# Substitutions in a nanobody against a bacterial acyl-CoA binding protein

The target was a bacterial acyl-CoA binding protein: MSDSIENNQMELGQIQQDFEQACAKARQLPDVDPSDLLDLYALYKQAVVGDASGPRPGILDLRKQAKFDAWAAIKGMPVTEAMQSYTRRINELIEELYE

The starting nanobody, numbered sequentially along its chain: QVQLQESGGGLVQAGGSLRLSCAASGNLSEITRMGWYRQAPGKERELVASINAGGGAAYADSVKGRFTISRDNAKNTVYLQMNSLKPEDTAVYYCAAHDFGVDYFDLRSRKPKTYWGQGTQVTVSS

Predicted complex (target, then binder):
């Protein structure tokens, strides 16, 4: 078996376990740039809730509107991809703490 | 705070079907994903299927095409339809409810927590 066929076939249990660990690590992150926060929020919501649905929040709450728009922008992303992308980004941010 | 009650396990012959149910009660406001795990004797507990609030499902490779996870949000119940059962599916099946504890724009951040049912035995005879 060549290593060319393993590039994206992790088991579901491992993917979700890594995601759970990343969620726990996220509590340790200091100030994160707002754009990274929106990206992480969107990936988290896609992974644990699924596709964005319901009415877009009104302009009276611009923070909720921005959160909804970031989440809606990744509608259709598979849950395993959302978990893996979240995990990768958290681990990258933690690695940056050593720079 | 969250209670999970599984039902529907039992003895079935190979090739048969079973439907597991998991009724959730208590404070479900922070529960966003539910899933089915299984543990065979001498083996580690493994995630079999997972479902989000919107119905998006993911499956372990060993059960794809044979098992279907679904949920009824009005009843707070999650189901696992198991078809084409094999002896290697024999295990105790556990329902799980996940609170991942993260909300980046709210001040509330909690430690992640998983709630477990007591388990239901599935035995597939050859």

All structures and binding outcomes here were computed rather than measured.

## F105W

The binder's Phe105, in CDR3, lay against target Leu37, Leu38, Tyr41, Arg63 and Lys67, and its backbone hydrogen-bonded to Arg63. If I had to sum up the prediction for F105W in a word, it'd be neutral. The mutant could not be placed reliably, so how the larger ring fitted was unclear. The starting sequence remained the working design.

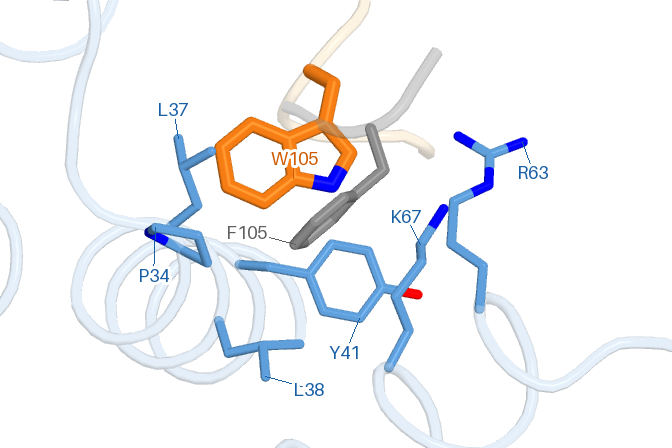
F105W laid onto the earlier pose, with the old side chain gray, the new one orange and target residues, including Leu37, Tyr41 and Lys67, blue. These views use one predicted model apiece and draw its polar contacts as dashes; the discussion ignores those that don't recur across predictions.

## F105H

F105H put a smaller, more polar ring at the same site. Engagement with the target was predicted to be impaired. No dependable pose emerged, but histidine may have given up hydrophobic contact without offering the nearby target Arg63 and Lys67 a complementary charge.

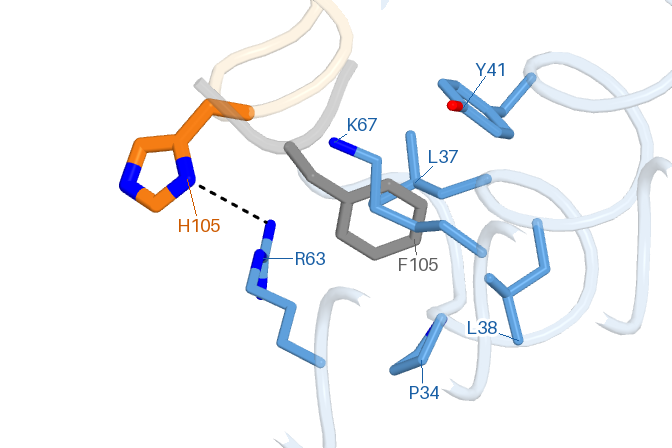
F105H beside target Leu37, Tyr41, Arg63 and Lys67.

## F100T and F105L

This mutant replaced two CDR3 rings: Phe105 again, and Phe100, which touched target Phe19, Glu20, Cys23, Tyr44 and Val48. With both substitutions, the binder was expected to bind less tightly. Losing Phe100's broad contact was a plausible cause, though the pose was uncertain and neither change was tested alone.

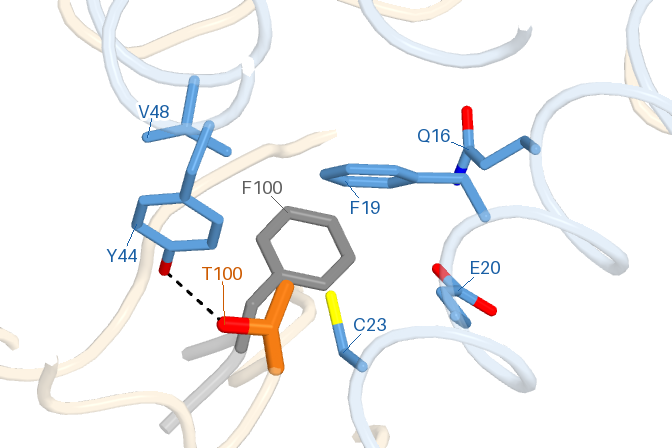
F100T with target Phe19, Glu20, Cys23, Tyr44 and Val48.

## D106G

Asp106 in CDR3 formed a salt bridge with target Arg63. In a word, the prediction for D106G was worse. There was no trustworthy pose to inspect, but glycine cannot keep that charge pair and may also have loosened the loop.

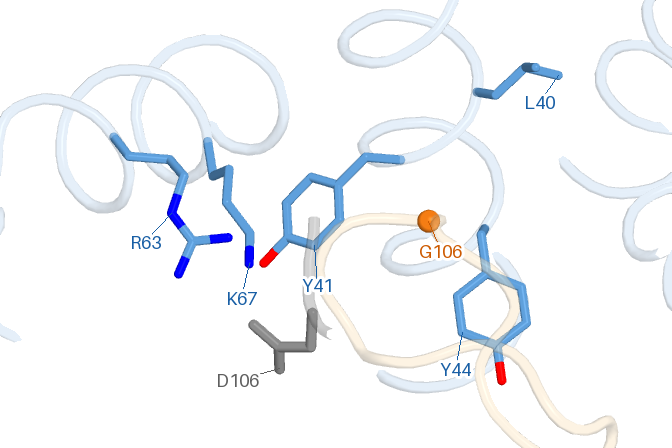
D106G laid onto the earlier pose, near target Tyr41, Arg63 and Lys67.

## R110D

R110D reversed the charge of a CDR3 residue that only grazed target Arg27. The computed effect was to impair engagement. So faint a contact did not explain the loss, and the mutant's placement was unresolved.

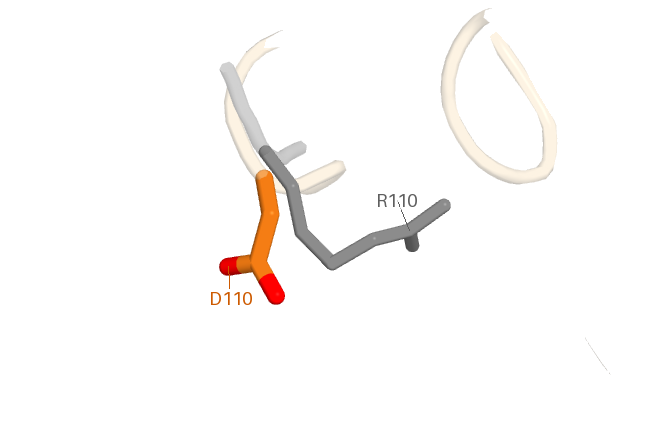
R110D, with no target residue close enough to be drawn.

## N52F

Asn52 in CDR2 rested on target Val48 and Val49 and hydrogen-bonded to the Val49 backbone. With N52F, the binder was expected to hold on less tightly. Its pose was uncertain, but a phenyl ring cannot replace the amide's hydrogen bond and may have been too bulky here.

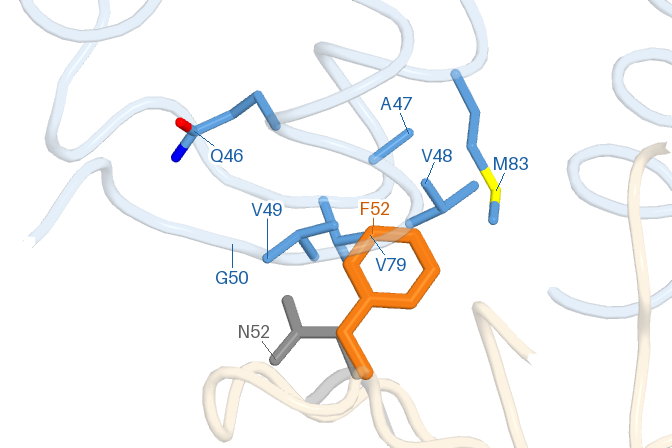
N52F laid onto the earlier pose, by target Ala47, Val48 and Val49.

## A58G

Ala58 in CDR2 leaned on target Leu12. My one-word summary of the prediction for A58G would be worse. Without a reliable pose, I could only infer that the methyl group supplied useful packing or steadied the backbone. The working design was still the starting sequence.

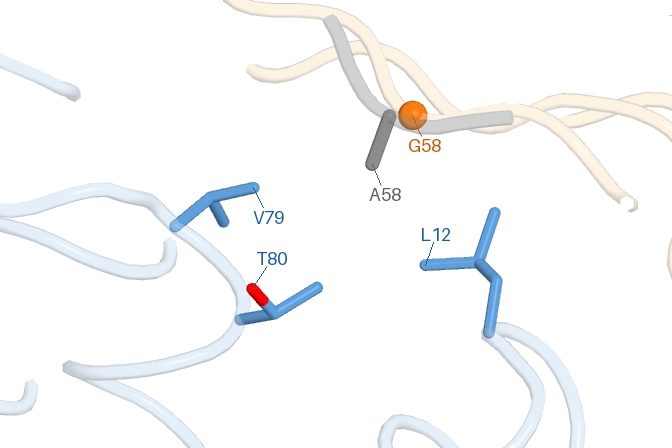
A58G near target Leu12, Val79 and Thr80.

## I31E and D99N

Neither Ile31 in CDR1 nor Asp99 in CDR3 had a consistent partner on the target. When the binder took on I31E and D99N, its predicted engagement was enhanced, and this mutant became the working design.

Glu31 formed a salt bridge with target Lys45 and lay against Val48, while Asn99 still made no lasting contact. Binder Thr32 and Pro112 lost their packing against target Val48 and Ala24, respectively. The new charge pair was the visible explanation, but D99N could have contributed through loop shape, so the credit belonged to the two together.

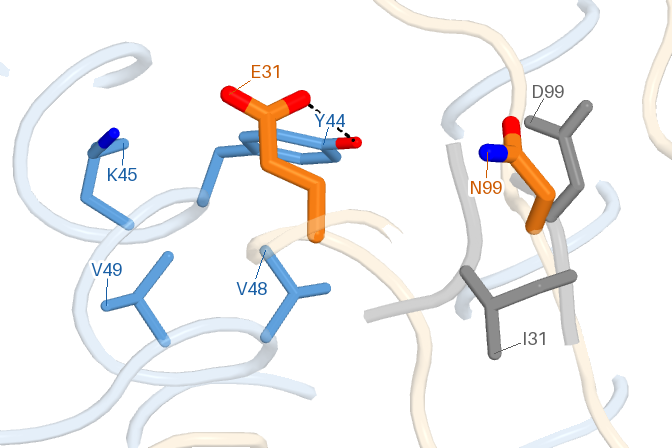
I31E and D99N with target Lys45 and Val48, the old binder laid onto the new pose.

## R108E

Arg108 in CDR3 had no persistent contact with the target. With R108E, the binder was expected to bind about as tightly. Glu108 found no partner either, which probably made the reversal tolerable, although binder Phe100 lost contact with target Cys23, and binder Val102 with target Tyr44. The substitution was not kept.

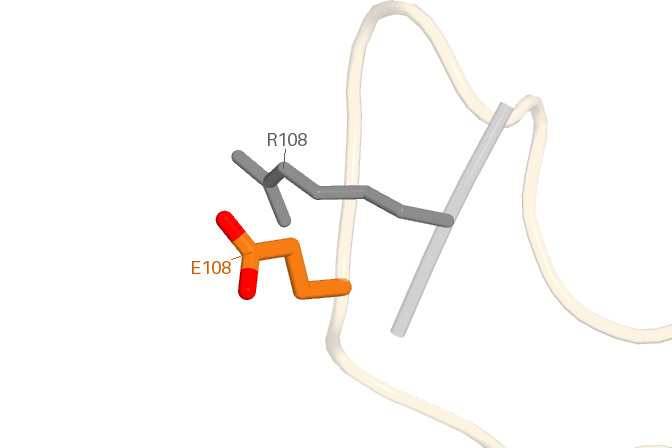
R108E, the old binder laid onto the new pose, with no target residue near enough to draw.

## F105D

In the working design, Phe105 now touched target Leu37, Arg63 and Lys67. Summed up in a word, F105D was predicted to be better, and it was carried forward.

Asp105 made a salt bridge with target Lys67, and the neighboring binder Tyr104 gained packing against target Tyr41 and Tyr44. This basic patch apparently valued a complementary charge above ring surface. That fitted the failure of tryptophan and histidine to help, although they were tried in an earlier background.

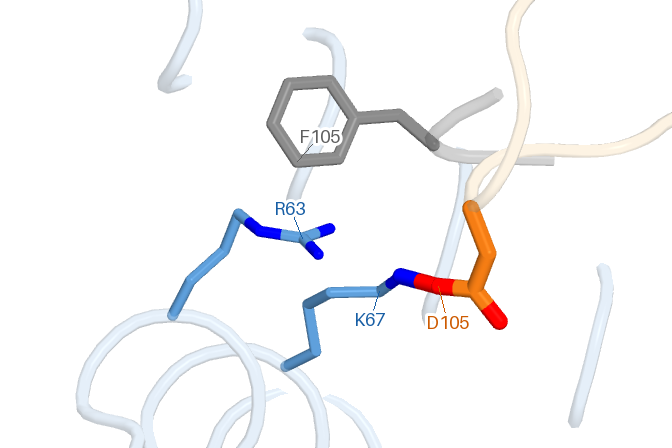
F105D with target Arg63 and Lys67, the old binder laid onto the new pose.

## A53M and R110Y

Ala53 in CDR2 shared a backbone-to-backbone hydrogen bond with target Val48, and the backbone of binder Arg110 now bonded to target Arg27. With A53M and R110Y, modelled engagement was preserved, and neither was adopted.

Both bonds disappeared: Met53 only brushed target Val48 and Val49, while Tyr110 settled against target Cys23 and Ala24. Binder Glu31 gained a hydrogen bond to target Tyr44, and binder Phe100 lost contact with target Gln16. Gains and losses may have cancelled.

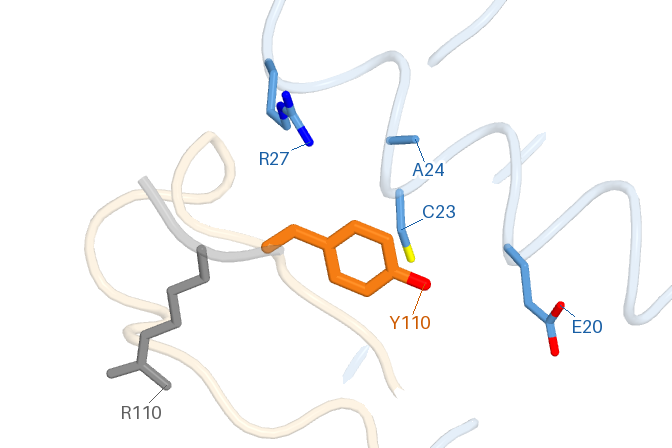
R110Y with target Glu20, Cys23, Ala24 and Arg27.

## G54A

Gly54 in CDR2 was hydrogen-bonded, backbone to backbone, with target Val49. With G54A, binding was expected to be weaker. The bond survived and Ala54 touched target Gly50, but binder Asn52 lost its packing against target Val48. Even a methyl group may have been enough to shift this closely fitted turn.

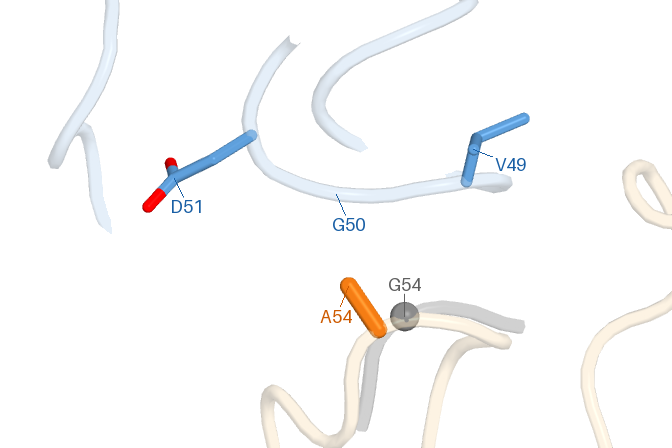
G54A beside target Val49, Gly50 and Asp51.

## Y59R and D105L

Tyr59 in CDR2 skimmed target Leu12, while binder Asp105 held the salt bridge to target Lys67. The prediction for Y59R with D105L took two words to sum up: far worse.

Arg59 kept only the faint contact. Leu105 lay against target Leu37, Leu38, Tyr41 and Lys67, with a backbone hydrogen bond to Arg63. I suspected that this packing could not repay the lost salt bridge, though Y59R may have shared the blame.

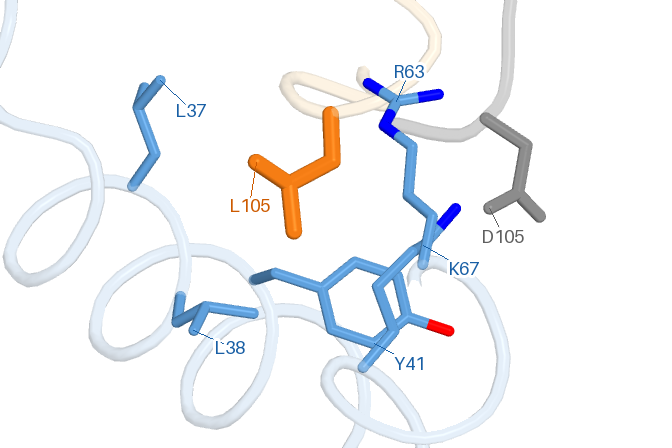
D105L among target Leu37, Leu38, Tyr41, Arg63 and Lys67, the old binder laid onto the new pose.

## Y59L

Y59L changed only the binder tyrosine at the fringe of target Leu12. Engagement was predicted to be preserved. Leu59 made the same marginal contact, suggesting that the ring was dispensable, but leaving open whether arginine was tolerated. The working design kept Tyr59.

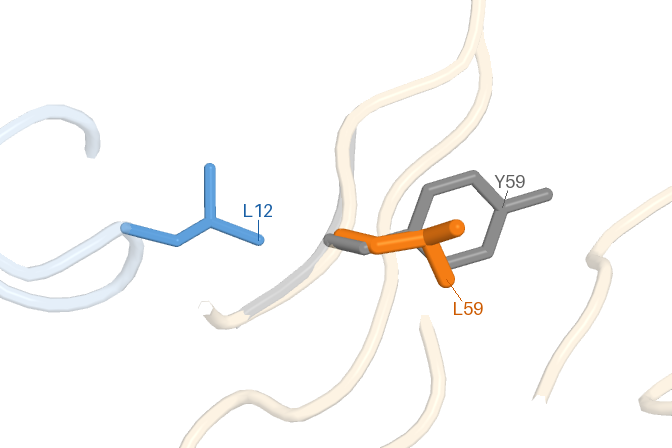
Y59L next to target Leu12.

## T32V

Thr32 in CDR1 by now scarcely reached target Val48. With T32V, the binder was expected to bind about as tightly. The similarly sized valine stayed just as peripheral, so the hydroxyl probably mattered little. Binder Pro112 gained contact with target Arg27, but the mutant was not retained.

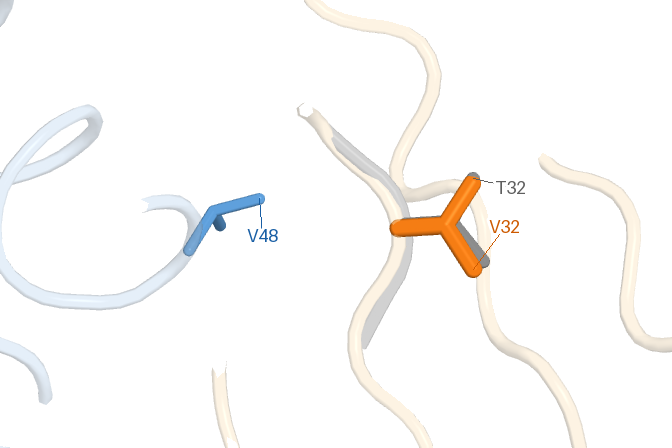
T32V next to target Val48.

## R33M

Arg33 in CDR1 lay against target Val48 and Met83 and hydrogen-bonded to the backbone of target Ala47. If I had to sum up the prediction for R33M briefly, it'd be far better. It joined the working design.

Met33 kept both packing partners, and binder Asn52 took over the bond to Ala47. Binder Asp61 also gained a backbone hydrogen bond to target Glu11, and binder Pro112 met target Arg27. Methionine likely covered the hydrophobic patch without the cost of stripping water from a charged group.

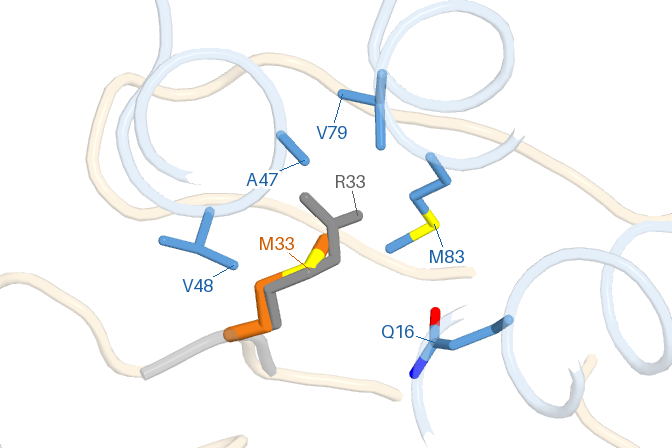
R33M with target Ala47, Val48, Val79 and Met83.

## Y104W

Tyr104 in CDR3 sat against target Leu37 and Tyr41. When the binder took on Y104W, its computed engagement was essentially preserved. Trp104 additionally reached target Leu40, Tyr44 and Tyr86, and its backbone bonded to Lys67. The extra contacts brought no clear benefit, perhaps because fitting the larger ring had a cost, and Tyr104 stayed.

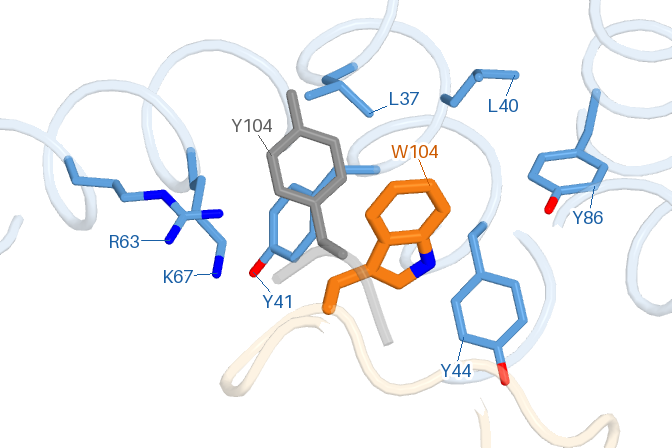
Y104W among target Leu37, Leu40, Tyr41, Tyr44 and Tyr86.

## E30M and S50K

Glu30 in CDR1 lightly touched target Val48 and Val49, and Ser50 in CDR2 hydrogen-bonded to target Gln16. With E30M and S50K, the binder was expected to bind less tightly. Met30 remained peripheral, while Lys50 both bonded to and pressed against Gln16. Confining a long, charged side chain there may have been costly, but the substitutions were not separated.

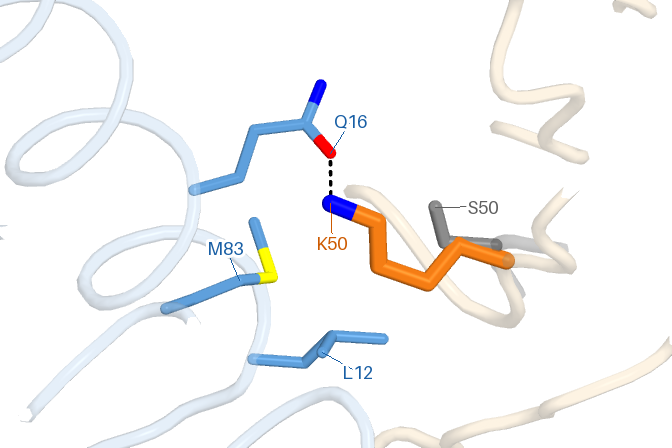
S50K with target Leu12, Gln16 and Met83.

## F100Y

The binder's Phe100 spanned target Gln16, Phe19, Glu20, Cys23 and Val48. In a word, F100Y was predicted to be neutral, and it was not kept. Tyr100 traded packing against Gln16 for a hydrogen bond, retained the other contacts and added a backbone bond to target Arg27. The new bonding may only have offset the hydroxyl's loss of water.

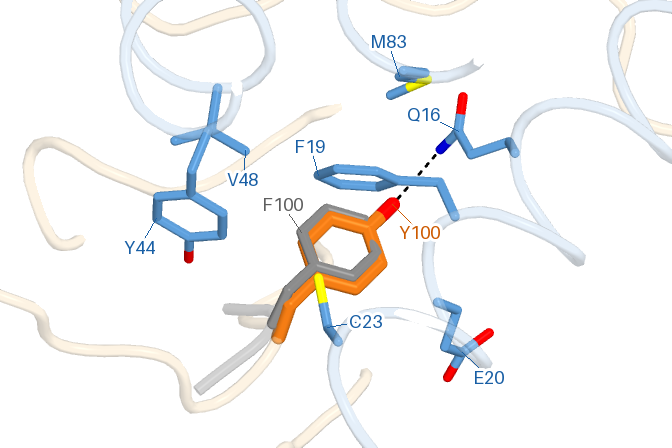
F100Y with target Gln16, Phe19, Glu20, Cys23 and Val48.

## The final design and what the target wanted

The best design carried I31E, R33M, D99N and F105D, and was predicted to bind far better than the starting nanobody.

Its sequence: QVQLQESGGGLVQAGGSLRLSCAASGNLSEETMMGWYRQAPGKERELVASINAGGGAAYADSVKGRFTISRDNAKNTVYLQMNSLKPEDTAVYYCAAHNFGVDYDDLRSRKPKTYWGQGTQVTVSS

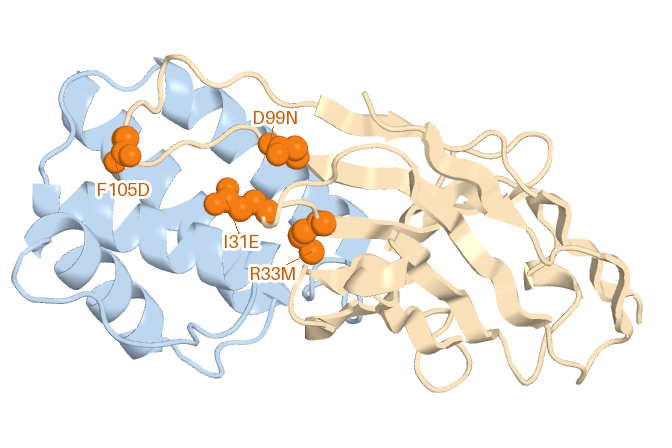
The whole final complex, target pale blue and binder pale orange, with the side chains changed by I31E, R33M, D99N and F105D as orange spheres.

The predictions favored a hydrophobic center flanked by acidic residues. Binder position 33 did best with an uncharged, nonpolar side chain against target Val48 and Met83. Position 105 favored aspartate facing target Lys67, and glutamate at 31, tested only alongside Asn99, paired with target Lys45. Aromatic rings at binder positions 100 and 104 covered the target's helices, with no clear gain from enlarging them.

In CDR2, the predictions favored keeping Asn52 and Gly54 along target residues 47 to 49, Ala58 against target Leu12 and, less certainly, a small polar residue at 50 facing target Gln16. They argued against added bulk at binder positions 52 and 54, glycine at 58 or 106, aspartate at 110, and histidine or probably leucine at 105. Extra contacts alone did not reliably improve predicted binding; the gains came with side chains whose charge or hydrophobicity suited the surface they faced.